Student: The target is a 4Fe-4S single cluster domain-containing protein from an unclassified Treponema.

Target sequence: MMSFLNLAAIRECTESEGPGKRFAVWCQGCAKRCPGCCNPHMQEFTEKIIVKVSDLISLIEKSKKENGIEGVTFLGGEPILQAEGFAEIAHWCRLNSLSVLLFSGYVYEELISMNNAHVNKLLKYTDVLVDGLFEIENYDDKRSWIGSKNQKVYFLSDFYKSGIEFNGNNHRMEILVSDKHIFRNGWPF

Starting minibinder: DRHVLVIIFYENGELFFEIIDPEGNPTKRPVEELGDNVRFTYDGKTYQTPKYDLPEVLIRIALELLQ

The two are predicted to dock like this:
Amino acid sequence: MMSFLNLAAIRECTESEGPGKRFAVWCQGCAKRCPGCCNPHMQEFTEKIIVKVSDLISLIEKSKKENGIEGVTFLGGEPILQAEGFAEIAHWCRLNSLSVLLFSGYVYEELISMNNAHVNKLLKYTDVLVDGLFEIENYDDKRSWIGSKNQKVYFLSDFYKSGIEFNGNNHRMEILVSDKHIFRNGWPF
Amino acid sequence: DRHVLVIIFYENGELFFEIIDPEGNPTKRPVEELGDNVRFTYDGKTYQTPKYDLPEVLIRIALELLQ
Repeated sequence: MMSFLNLAAIRECTESEGPGKRFAVWCQGCAKRCPGCCNPHMQEFTEKIIVKVSDLISLIEKSKKENGIEGVTFLGGEPILQAEGFAEIAHWCRLNSLSVLLFSGYVYEELISMNNAHVNKLLKYTDVLVDGLFEIENYDDKRSWIGSKNQKVYFLSDFYKSGIEFNGNNHRMEILVSDKHIFRNGWPF
Repeated sequence: DRHVLVIIFYENGELFFEIIDPEGNPTKRPVEELGDNVRFTYDGKTYQTPKYDLPEVLIRIALELLQ
């Protein structure tokens, strides 16, 4: 069976979306409407970049060879809404020694309570989950890559040691500028 | 597929930016923090702007490099 993902953006190599060099994937579509959302343009349920999961895996494999990425990061809108495709990628990553960092507006207890086979598979192959809604009034200036203090970090495997989110070198923003569009990720302050 | 990459980061408690032009040539500059403002030099020009406007100022510089 051929799975597809609807994506807002891809960064084949970034140092701003988790530990080390990462392949970052922003999905399109989110039912939540966090005030001050970091990615408001990724909330709308519209088709942006429709890709086969197999083609995305090929890009990840290429980046592993060429850029030396250590993992992938799923963010954007709400990755759980496309859990089938992300679970396939996460499974492949586990078999290829790439870590998986997942951001979700749902809290961990909610994800478990869904009792959804695809969500369960995604979590099984996720190494670090950052859960919960972004709350602009509760901004987190101490943990790298995490937006607000209410969000919890779950180390779902032994790939990373707890505490890595406090490594102080992750206050970083990357901005890709072309004549057609501007894409930015991360936050330096 | 011409682009400029701008990176804004802290290194040992100091603020920097790096611009990688369309040819892949990097330029790294320190950014001086002045309370709610920042100040830096780039290509012989001095810029001072509110701290949180730094990304937008650097985007403008990047757009000029694409011309």

All structures and outcomes here are computed predictions, with no measurements behind them. What does Y52K do?

Tutor: It makes a better predicted binder and becomes the baseline. Tyr52, in the binder's helix, lies against the target's Trp187 and Phe189, whereas lysine only grazes Phe189. That ring also trades contact with binder Lys51 for binder Ile8. These contacts don't clearly explain the gain.

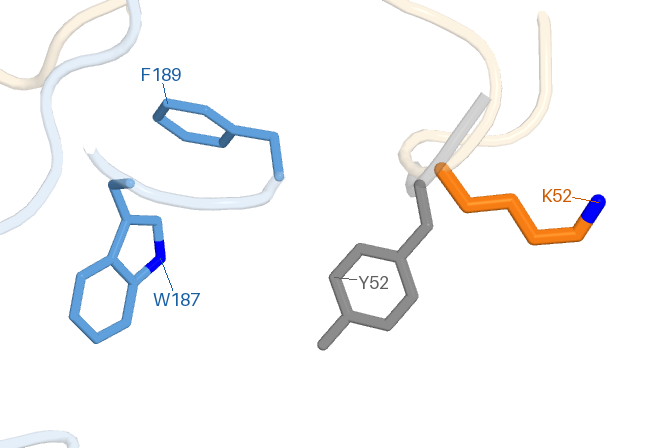
Y52K beside target Trp187 and Phe189, with the old side chain gray, the new one orange and target residues blue. In every panel, a dashed line is a polar contact in that particular model; only those that persist from model to model count as bonds in the text.

Student: With Lys52 in place, what about L63Y?

Tutor: Predicted binding is about the same, so leucine stays. The larger tyrosine keeps this helix position's contact with target Val177 and also reaches Ile182, to no evident benefit.

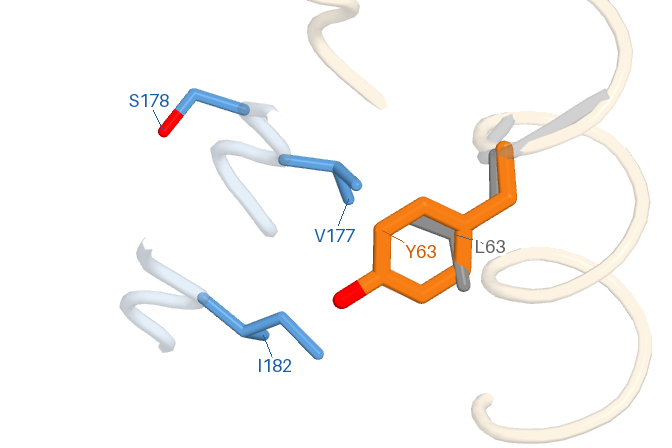
L63Y with target Val177, Ser178 and Ile182.

Student: How does I7V+F9I+I59M fare?

Tutor: This variant is a better predicted binder, and all three mutations join the baseline. On the binder's first strand, Val7 keeps target Glu174 but lets go of Arg172, which Ile9 contacts as phenylalanine did. In the helix, Met59 retains target Ile182 and loses Ile175. Binder Glu11 now meets target Asn170, while binder Leu15 eases off Phe189. No single mutation can take the credit.

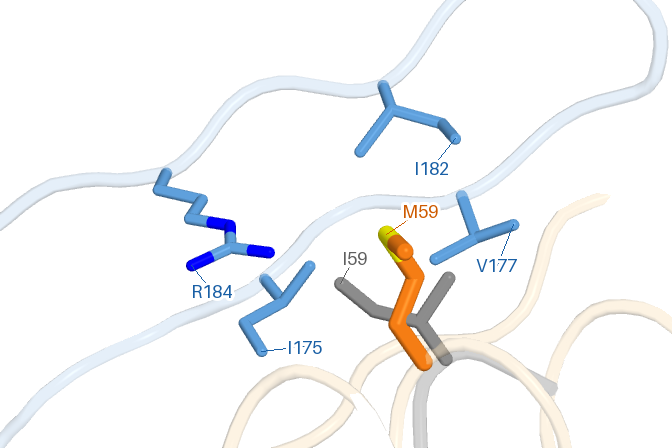
I59M with target Ile175, Val177, Ile182 and Arg184.

Student: And V6N+N12L+M59Q?

Tutor: That is a poorer predicted binder. Asn6 preserves valine's backbone hydrogen bond and packing with target Ile175, and binder loop position 12 stays peripheral. Gln59 still meets target Ile182 and adds a hydrogen bond to Arg184. Placing polar amides against two isoleucines may cost more than that bond repays, though the mutations aren't separated.

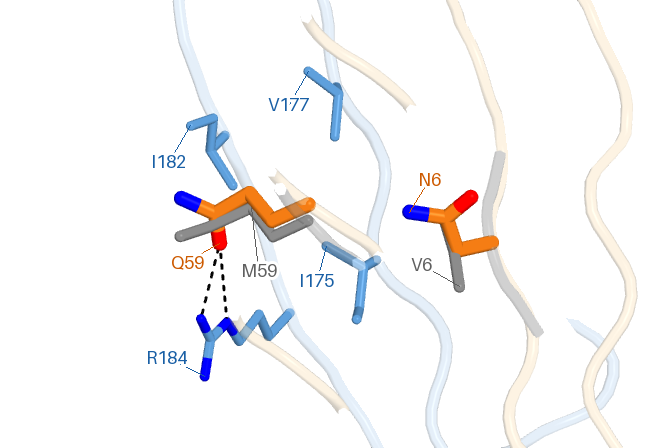
V6N+M59Q with target Ile175, Val177, Ile182 and Arg184.

Student: What happens with I8A?

Tutor: The result is a poorer predicted binder. Ile8, on the first strand, bonds to the backbone of target Met173 and rests against both Met173 and Phe189. Alanine keeps the hydrogen bond and Phe189 but loses the Met173 packing, and binder Val6 stops packing against target Ile175. A methyl group is probably too small here, despite new contacts elsewhere.

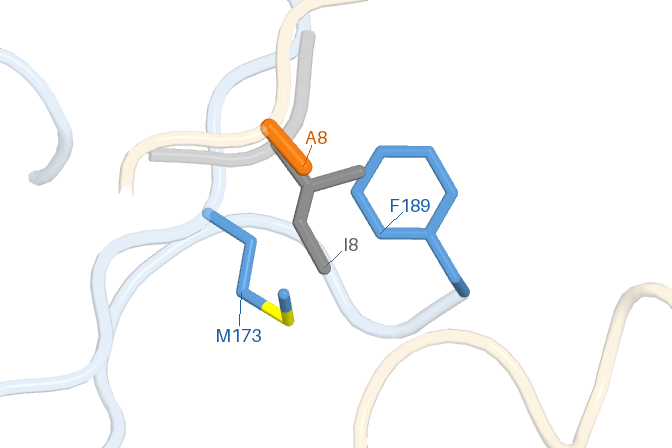
I8A with target Met173 and Phe189.

Student: What about L5F+V7T+I8T?

Tutor: Together they give a poorer predicted binder. Phe5 extends from target Leu176 to Glu174 and Ile175, but Thr7 only brushes the target strand. Thr8 gains a hydrogen bond to the Met173 backbone while swapping its packing against Met173 and Phe189 for Pro188. Binder Tyr10 loses its backbone bond to target His171, so the strand pairing may be fraying, though no one mutation can be blamed.

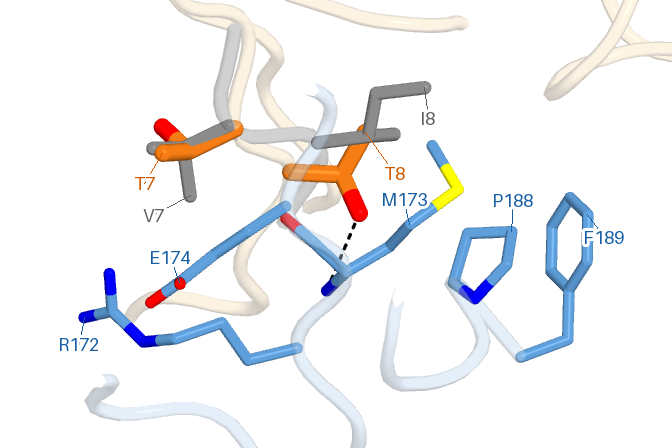
V7T+I8T with target Arg172, Met173, Glu174, Pro188 and Phe189.

Student: How does L66N compare?

Tutor: It is a comparable predicted binder, and the baseline stands. Leu66, near the end of the binder's helix, sits against target Val177 and Ser178, which asparagine merely skims. That packing appears dispensable.

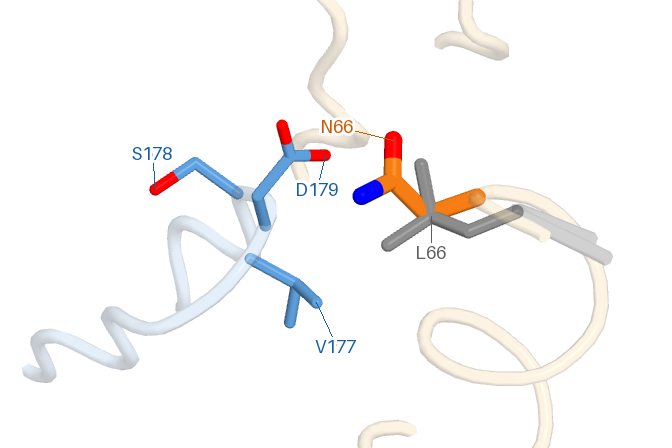
L66N with target Val177, Ser178 and Asp179.

Student: And L15Q+M59E+L66I?

Tutor: Predicted binding hardly changes, so none is kept. Glu59 holds target Ile182, reaches Ile175 and forms a salt bridge with Arg184. Gln15, on the second strand, gives up a faint contact with target Phe189, and Ile66 keeps leucine's partners. The salt bridge brings no net gain in this combination.

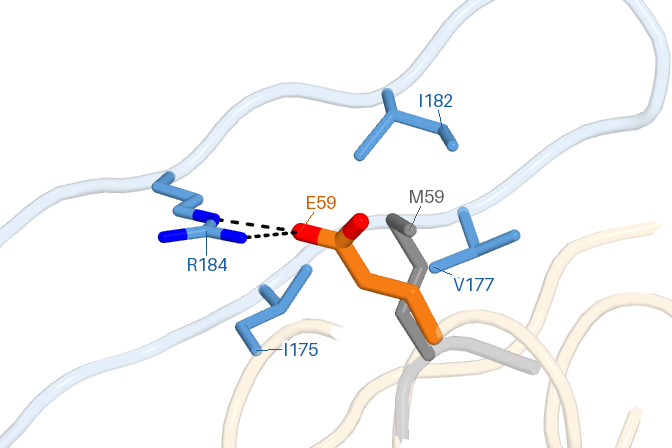
M59E with target Ile175, Val177, Ile182 and Arg184.

Student: What does H3N do?

Tutor: It leaves predicted binding about level, and His3 stays. Either side chain leans on target Leu176 from the loop before the binder's first strand, which may be why the swap matters little.

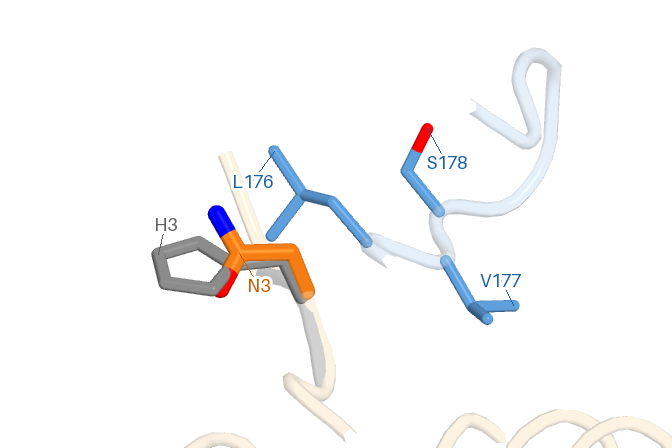
H3N with target Leu176, Val177 and Ser178.

Student: How about V7I+Y10R+P55D?

Tutor: That variant is a far poorer predicted binder. Arg10 keeps the backbone bond to target His171 but lacks tyrosine's contact with Phe189, which binder Ile8 also loses. Ile7 shifts from target Glu174 to Arg172, and Asp55, in the helix, stays on Met173 while forming a salt bridge with Arg184. Lost aromatic packing and a charge beside methionine are both plausible causes, but neither is isolated.

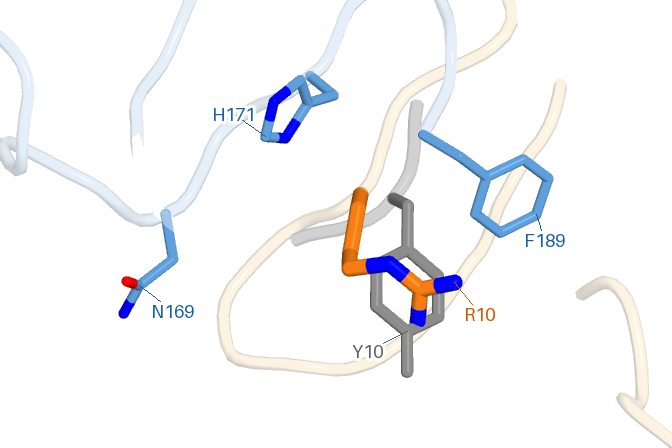
Y10R with target Asn169, His171 and Phe189.

Student: What comes of I8Y?

Tutor: A poorer predicted binder. Tyrosine maintains the backbone bond and packing with target Met173 but loses Phe189, and binder Val6 no longer nestles against target Ile175. The ring may be too bulky for the space isoleucine fills.

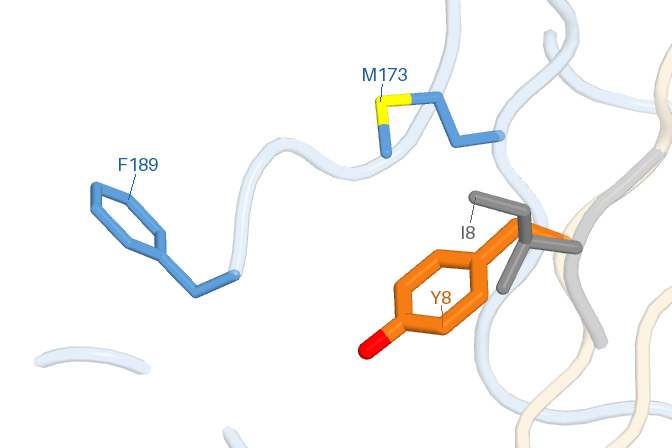
I8Y with target Met173 and Phe189.

Student: And L5Y+E56L+L63Y?

Tutor: These produce a far poorer predicted binder. Tyr5 leaves target Leu176 to hydrogen-bond with Glu174. In the helix, Leu56 loses glutamate's marginal contact with target Arg184, and Tyr63 scarcely reaches Val177. L63Y alone was neutral on an earlier baseline, so suspicion falls on the other two mutations or on the combination.

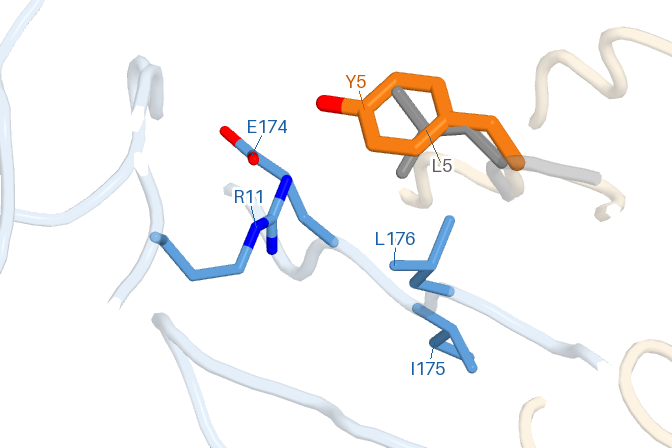
L5Y with target Arg11, Glu174, Ile175 and Leu176.

Student: What does L5K give?

Tutor: Lysine there makes a poorer predicted binder. It abandons target Leu176 for a salt bridge with Glu174, which also brings it near the positive Arg11. Repulsion and lost hydrophobic contact probably outweigh the new charge pair.

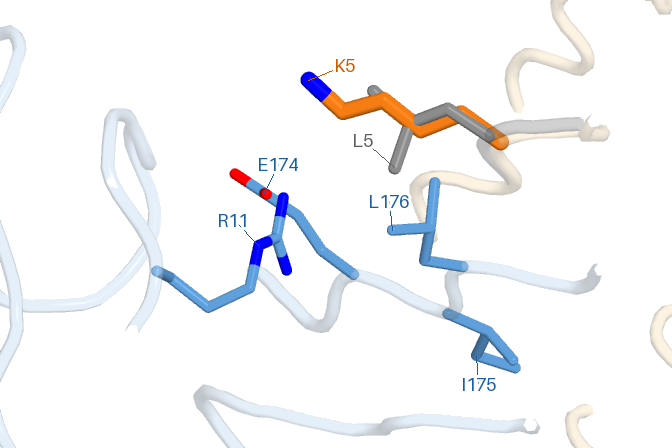
L5K with target Arg11, Glu174, Ile175 and Leu176.

Student: How does V6Q+V7I+P55Q turn out?

Tutor: It is a far poorer predicted binder. In the baseline, binder Val6, Val7 and Pro55 contact target Ile175, Glu174 and Met173, respectively. The variant cannot be placed reliably on the target, so its contacts are unknown. Glutamine may suit those two hydrophobic sites badly, but that is only an inference.

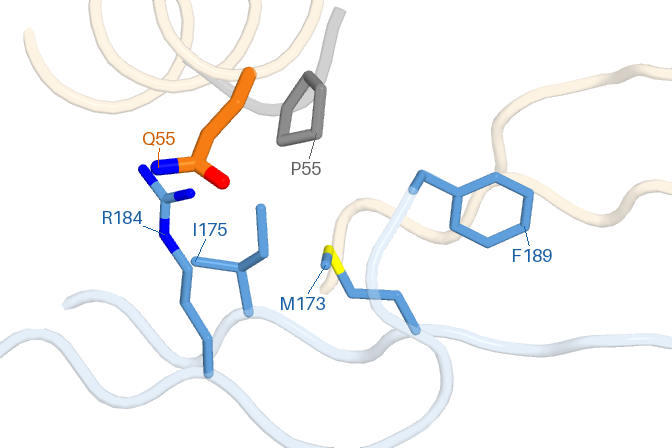
P55Q, with the variant laid onto the baseline's pose, beside target Met173, Ile175, Arg184 and Phe189.

Student: And I8V?

Tutor: This is a similar predicted binder, so Ile8 remains. Valine keeps the backbone bond to target Met173 and the contact with Phe189. It loses the Met173 packing, and binder Ile9 comes off target Arg172. Since alanine also loses that Met173 packing, the loss alone can't explain its result. Valine's branched, strand-favoring shape may make the difference.

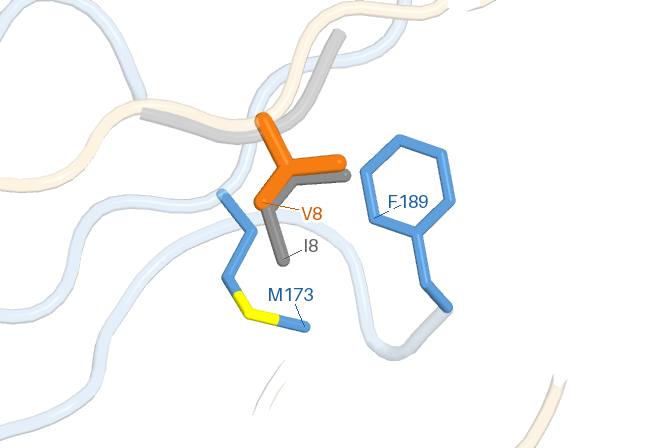
I8V with target Met173 and Phe189.

Student: Which design is best overall?

Tutor: The one carrying I7V+F9I+Y52K+I59M. It is a far better predicted binder than the start, with a confidently modelled interface.

Its sequence: DRHVLVVIIYENGELFFEIIDPEGNPTKRPVEELGDNVRFTYDGKTYQTPKKDLPEVLMRIALELLQ

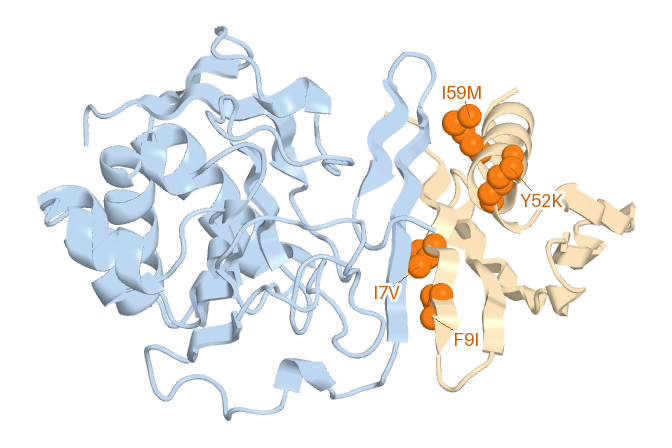
The final complex, with the target pale blue, the binder pale orange and the side chains changed by I7V+F9I+Y52K+I59M as orange spheres.

Student: What does this target want from a binder?

Tutor: The predictions favor a strand paired with the target's own, with binder Val4, Val6, Ile8 and Tyr10 making backbone hydrogen bonds to target Val177, Ile175, Met173 and His171. Binder position 8 does best with a medium, branched hydrophobic side chain, isoleucine or valine, rather than alanine or tyrosine. Position 5 favors leucine against target Leu176. Keeping Val6 nonpolar, Tyr10 on target Phe189 and Pro55 on target Met173 also looks useful, though that evidence comes from combined mutations.

The binder's helix covers target Ile182 with Met59, and Val177 with Ala62 and Leu63. Lysine is favored over tyrosine at 52, and Val7, Ile9 and Met59 are favored as a set, while positions 3 and 66 tolerate the changes tried. The predictions argue against trading the strand's hydrophobic packing for polar contacts: no variant that adds a salt bridge or hydrogen bond to the target improves on its baseline.